User: The target is an Lrp/AsnC ligand binding domain-containing protein from Bacteroidota: MENSFFCNIKLKQHDKKIGHRFVEDILNIDEVVECYHISGDYDFILKVYAKDMKHYQDFVFNKLGSVESIGSTQYFCNGRNKKYA

The starting antibody Fv, numbered sequentially along each chain, is: VH: QVQLQESGGDLVKPGGSLRLSCAASGFTIRKFDMNWVRQAPGKGLEWLSSIIGFDGTTNYADSVKGRFTISRDNAKNSLYLQMNSLRAEDTAVYYCARALSVPGRKYPPDYWGQGTLVTVSS VL: QSALTQPPSASGSPGQSVTISCTGTSSDIGDNDGVSWYQQHPGKAPKLMIYEVDVRFSGVPDRFSGSKSGNTASLTVSGLQAEDEADYFCSSILSGGRTVFGGGTKLTVL

All structures and outcomes here are a model's predictions, plausible but not verified by measurement.

What happens with VH R98K and D110Y plus VL V55I and F57P?

Advisor: This design ranks worse, so the start remains the parent sequence. VH K98 loses arginine's salt bridge to target E24, perhaps through shorter reach, and VH Y110 rests against E24 instead of hydrogen bonding to target H20. VL P57 also gives up H20, while VL I55 keeps target K16 but loses K17. No single loss can be blamed.

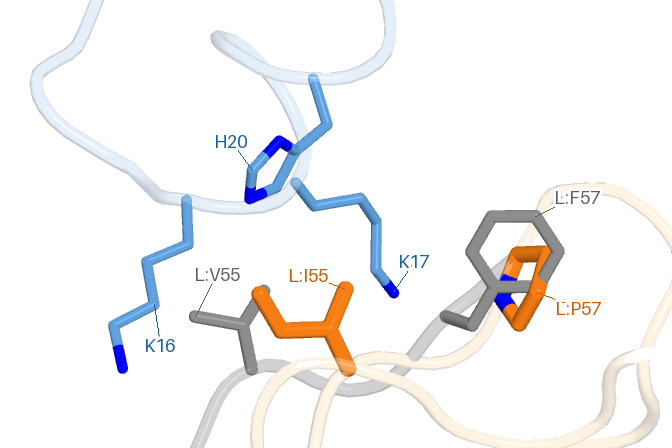
VL V55I and F57P near target K16, K17 and H20, with old side chains gray, new ones orange and target residues blue. Throughout, dashed lines are the polar contacts of just the one model drawn; the text goes by what most predictions agree on, which may be fewer bonds.

User: What about VH T57R and S101A?

Advisor: The rank is about the same, and neither is kept. VH position 57 makes no lasting target contact as either residue. VH A101 grazes target L27 and C35 just as serine does, suggesting that the hydroxyl contributes little.

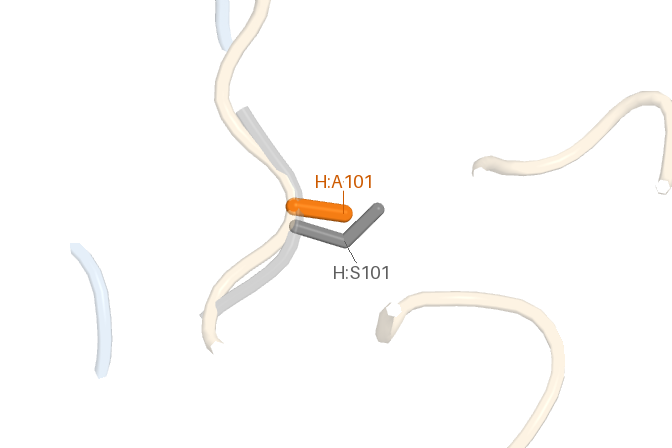
VH S101A, with no target residue near enough to draw.

User: And VH F32Y with Y107L?

Advisor: By the model, this design is less likely to bind. Either ring at VH 32 lies against target L27, but VH L107 loses tyrosine's contact with target H20, and VL E52 no longer rests on target K16. Leucine may be too short to replace the ring.

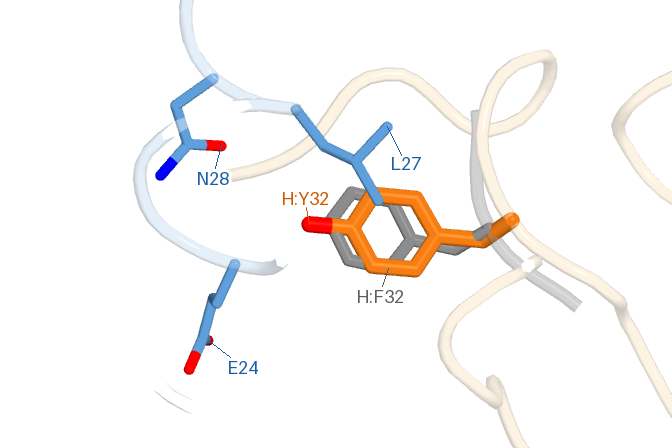
VH F32Y beside target E24, L27 and N28.

User: How do VH S101I, P103A and D110N fare with VL V55Y?

Advisor: They rank far worse. In the parent sequence, VH P103 meets target Y36 and bonds backbone to backbone with H37, VH D110 hydrogen bonds to target H20, and VL V55 touches target K16 and K17. The model cannot place the variant reliably, so which contacts fail is unknown.

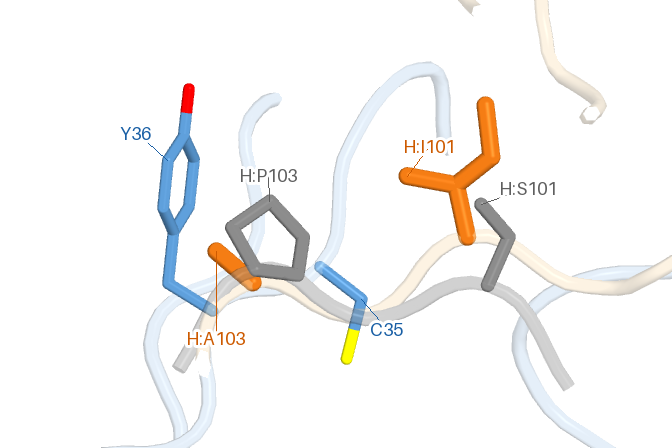
VH P103A and S101I near target C35 and Y36.

User: What does VH G104N do alone?

Advisor: It ranks better and becomes the parent sequence. Glycine at this CDR-H3 position only brushes target H37, whereas asparagine lies against Y36 and H37 and hydrogen bonds to the H37 backbone. An amide plausibly suits the available backbone groups of this strand. The surroundings shift too: VH Y107 gains a hydrogen bond to H37 and VH F32 reaches target N28, while VH V102 loosens its contacts.

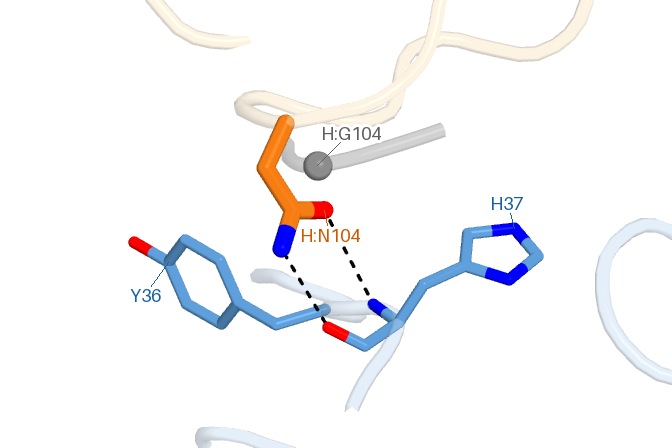
VH G104N beside target Y36 and H37.

User: What about VH F27Y, R98N, V102D and Y111R?

Advisor: This design ranks far worse, with no dependable bound structure. VH R98N removes the charge that pairs with target E24, and VH V102D puts a carboxylate near target V23, C35 and Y36, where shedding water could be costly. Both are plausible causes, but neither is isolated.

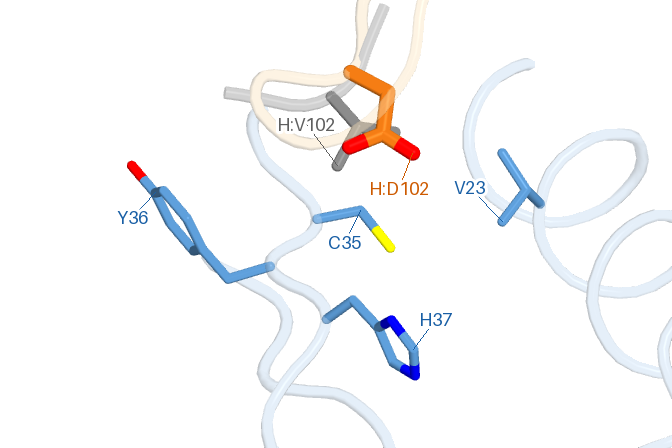
VH V102D near target V23, C35, Y36 and H37.

User: And VH R98M with Y107F?

Advisor: The model finds binding far less likely and settles on no clear placement. Methionine cannot reproduce the VH R98 salt bridge to target E24, and phenylalanine lacks the hydroxyl with which VH Y107 presumably bonds to target H37. Similar bulk apparently does not suffice at one or both positions.

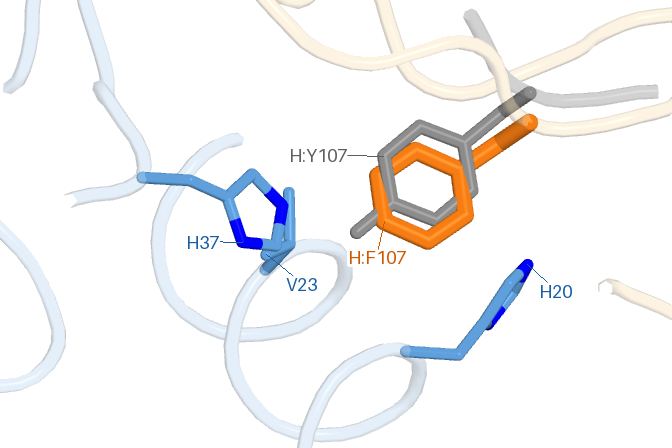
VH Y107F, overlaid on the parent's pose, near target H20, V23 and H37.

User: How does VH R105K with VL V55P compare?

Advisor: It ranks better, and both substitutions carry forward. VH K105 still lies against target H37, and VL P55 against target K16. The VL E52 backbone gains a hydrogen bond to K16 as VL Y51 loses one. Proline may steady CDR-L2, but these similar contacts do not clearly explain the gain.

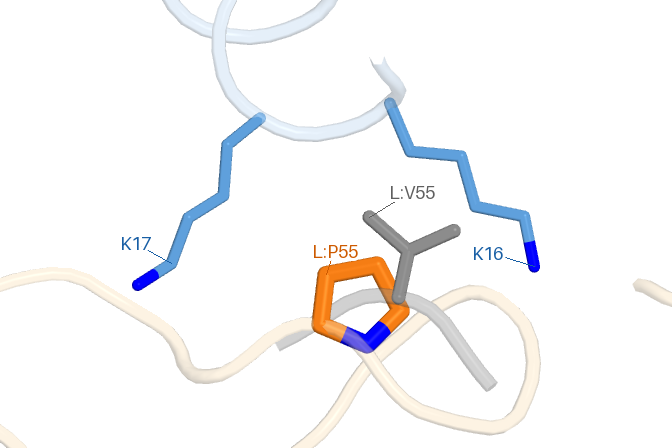
VL V55P beside target K16 and K17.

User: What about VH S101A, N104G and K106P with VL P55T?

Advisor: This combination ranks worse. VH G104 loses asparagine's packing and its hydrogen bond to target H37, and VH L100 leaves target L27. New contacts, including VL T55 with target K17 and VH F54 with target V33 and E34, apparently do not compensate. VH 106 has no stable target contact either way, though proline could reshape the loop.

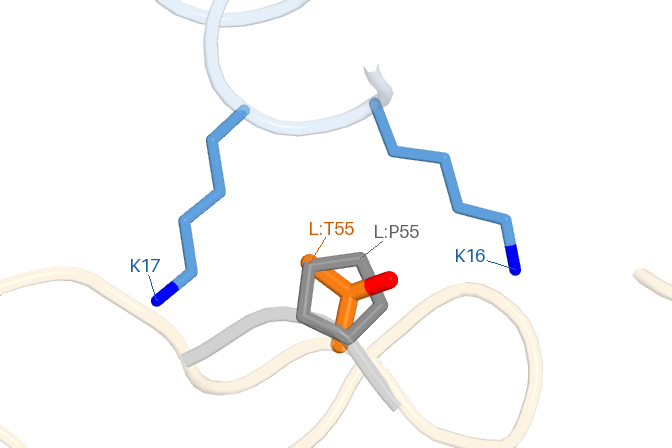
VL P55T beside target K16 and K17.

User: And VL P55R alone?

Advisor: Binding is less likely, by the model. Arginine gives up proline's contact with target K16 and only skims K17, I18 and G19. K16 also loses its salt bridge with VL D54 and its hydrogen bond with VL E52, although VH D110 gains a bond to target H20. A long, positive side chain probably sits poorly beside two lysines.

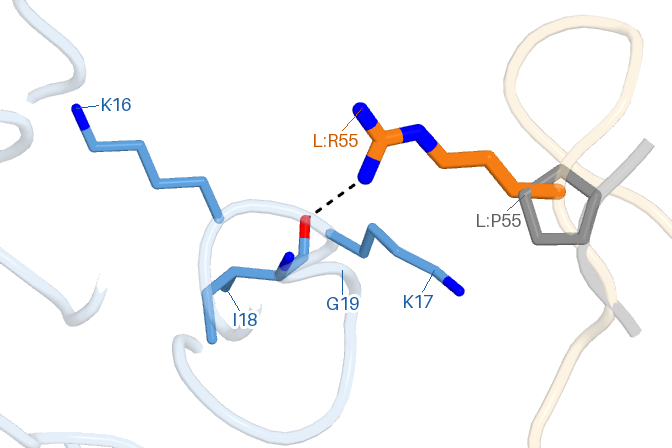
VL P55R near target K16, K17, I18 and G19.

User: What does VH N104G do by itself?

Advisor: It ranks about the same, so the parent sequence keeps N104. Asparagine's packing on target Y36 and H37 disappears, but the backbones of VH G104 and P103 now hydrogen bond to H37, and VH V102 rests against it. The loop seems able to hold this strand in more than one way, so asparagine's earlier advantage appears to depend on the surrounding sequence.

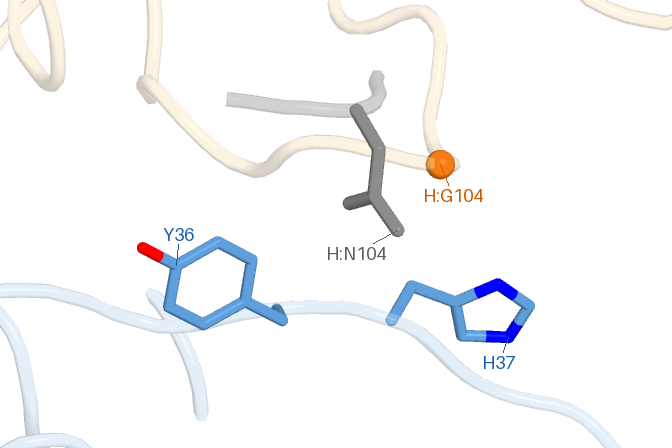
VH N104G beside target Y36 and H37.

User: How about VH R30D, F32L and Y107H with VL P55G?

Advisor: That design ranks far worse. VH L32 keeps target L27 but loses N28. VH H107 loses the hydrogen bond to target H37 and scarcely reaches H20, while VL G55 only grazes target K16. VH 30 makes no lasting contact before or after. Three smaller side chains probably thin the interface together, despite new contacts between VL Y51 and K16.

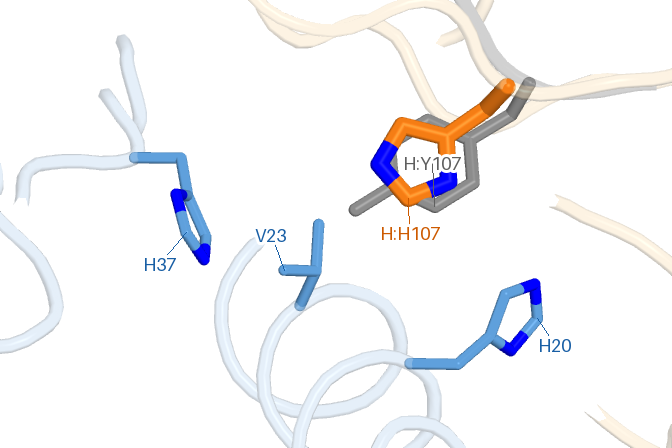
VH Y107H near target H20, V23 and H37.

User: And VH S101A, N104G, K105P and Y107L?

Advisor: By the model, it is far less likely to bind, and its placement is uncertain. VH N104, K105 and Y107 all contact target H37 in the parent sequence, and all change at once. Since S101A and N104G each appear in a neutral design, suspicion falls on K105P, Y107L or the combination.

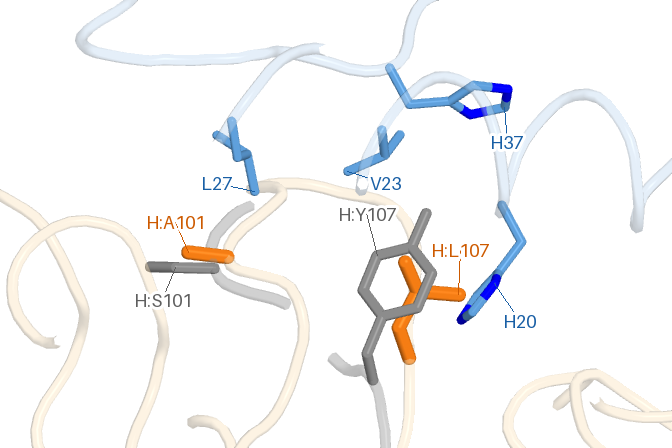
VH Y107L and S101A near target H20, V23, L27 and H37.

User: What happens with VH K31N, I52N and P103Y plus VL G34Y?

Advisor: The design ranks better and becomes the parent sequence. Where VH P103 touches only target Y36, tyrosine lies against both E34 and Y36, and its backbone hydrogen bonds to those of target C35 and H37, much as neighboring strands pair. VH N31 keeps lysine's bonds to the backbone of target L27 and V32, loses the one to I29, and adds packing on L27.

VH F54 also settles against target L27, V33 and E34. VH N52 and VL Y34 make no stable target contact. The strand pairing is an attractive explanation, but no substitution can be credited alone.

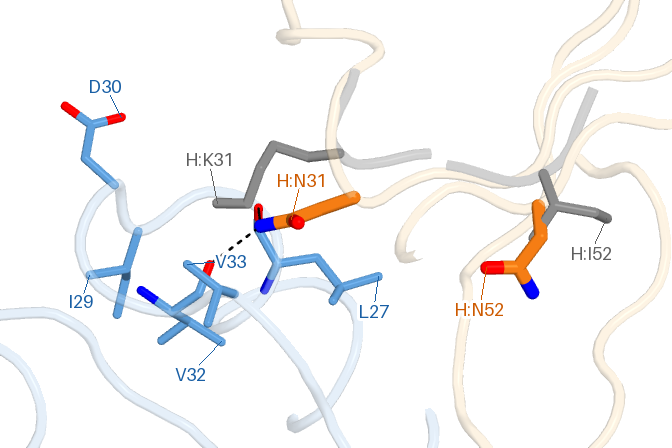
VH K31N and I52N near target L27, I29, D30, V32 and V33.

User: What about VH L100H and S101V with VL E52L and F57Q?

Advisor: They rank far worse, leaving no trustworthy bound arrangement. In the parent sequence, VH L100 spans target H20, V23, E24 and L27 along the helix, VL F57 meets H20, and VL E52 holds target K16. More polar residues at VH 100 and VL 57 may spoil that packing, and VL E52L removes a negative charge beside the lysine.

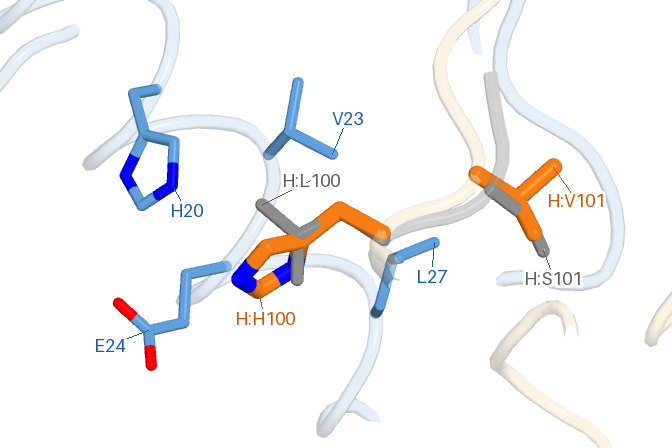
VH L100H and S101V, overlaid on the parent's pose, near target H20, V23, E24 and L27.

User: And VH F54Y alone?

Advisor: The model makes this design far less likely to bind. Phenylalanine in CDR-H2 nestles against target L27, V33, E34 and C35. Tyrosine keeps V33 and E34 and hydrogen bonds to the C35 backbone, but loses the packing on L27 and C35. VH D110 also ends up near the like-charged target E24. The hydroxyl may displace the ring from a snug site, costing more than its bond returns.

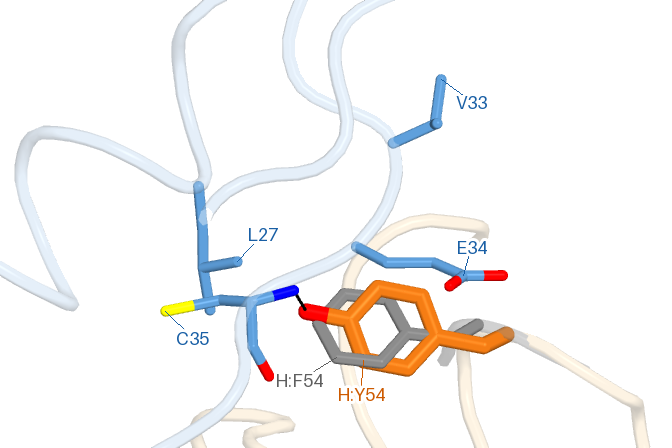
VH F54Y beside target L27, V33, E34 and C35.

User: What does VH F32Y do by itself?

Advisor: The rank is essentially unchanged, and F32 stays. Tyrosine keeps the contacts with target L27 and N28 and adds a hydrogen bond to N28, while the VH R98 salt bridge to target E24 is lost, possibly an even trade. This points to VH Y107L as the likelier liability when the two are paired, though the parent sequence differs.

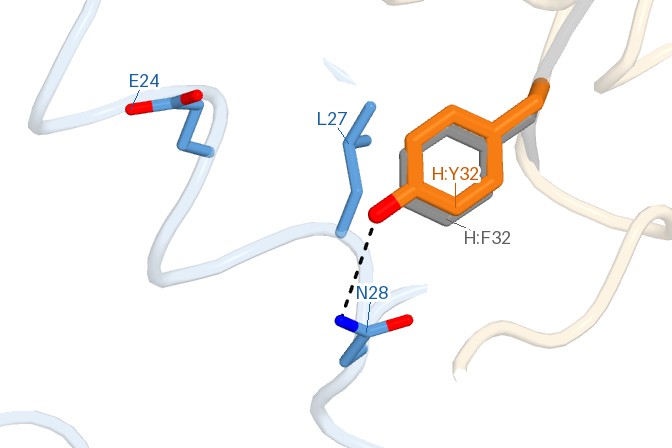
VH F32Y near target E24, L27 and N28.

User: And VH V102I?

Advisor: It ranks about level with the parent sequence and is not adopted. Isoleucine keeps valine's contacts with target C35, H37 and F44 but loses V23 and Y36. The site seems to accept either branched hydrophobic residue, with no reward for the extra carbon.

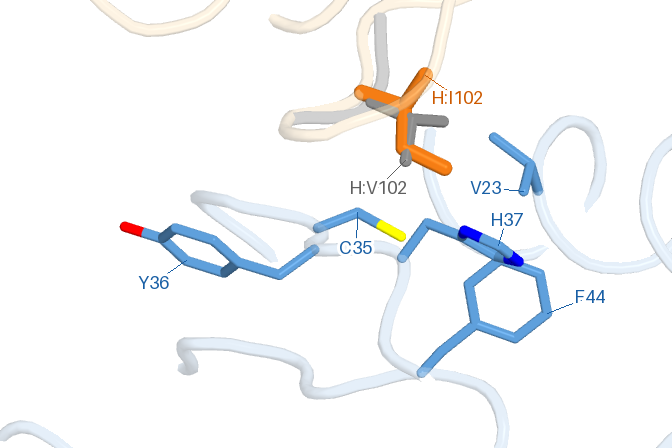
VH V102I among target V23, C35, Y36, H37 and F44.

User: Which design is best overall?

Advisor: It carries VH K31N, I52N, P103Y, G104N and R105K with VL G34Y and V55P. It ranks far better than the start, and its interface is predicted with confidence.

Its sequence is: VH: QVQLQESGGDLVKPGGSLRLSCAASGFTIRNFDMNWVRQAPGKGLEWLSSINGFDGTTNYADSVKGRFTISRDNAKNSLYLQMNSLRAEDTAVYYCARALSVYNKKYPPDYWGQGTLVTVSS VL: QSALTQPPSASGSPGQSVTISCTGTSSDIGDNDYVSWYQQHPGKAPKLMIYEVDPRFSGVPDRFSGSKSGNTASLTVSGLQAEDEADYFCSSILSGGRTVFGGGTKLTVL

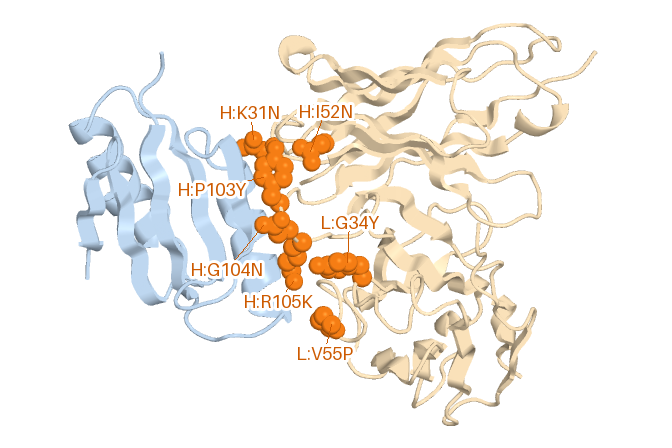
The whole final complex, with the target pale blue, the binder pale orange and side chains that differ from the start as orange spheres.

User: What does this target want from a binder?

Advisor: The predictions favor hydrophobic contact across the target's helix and neighboring strand: leucine at VH 100, valine or isoleucine at VH 102, an aromatic ring at VH 32, and phenylalanine at VH 54. Target H20 is met by the rings of VH Y107, VL Y51 and VL F57.

They also favor hydrogen bonds to the target's backbone, from VH N31 to L27 and V32, and from CDR-H3 to C35 and H37, with tyrosine at VH 103 and, depending on context, asparagine or glycine at VH 104. Opposite charges pair VH R98 with target E24 and VL D54 with target K16, beside a compact proline at VL 55.

The clearest things to avoid, by the model, are tyrosine at VH 54 and arginine at VL 55. Replacing VH R98 or Y107, or making VH 100 or 102 polar, also looks unfavorable, though that evidence comes only from combined substitutions.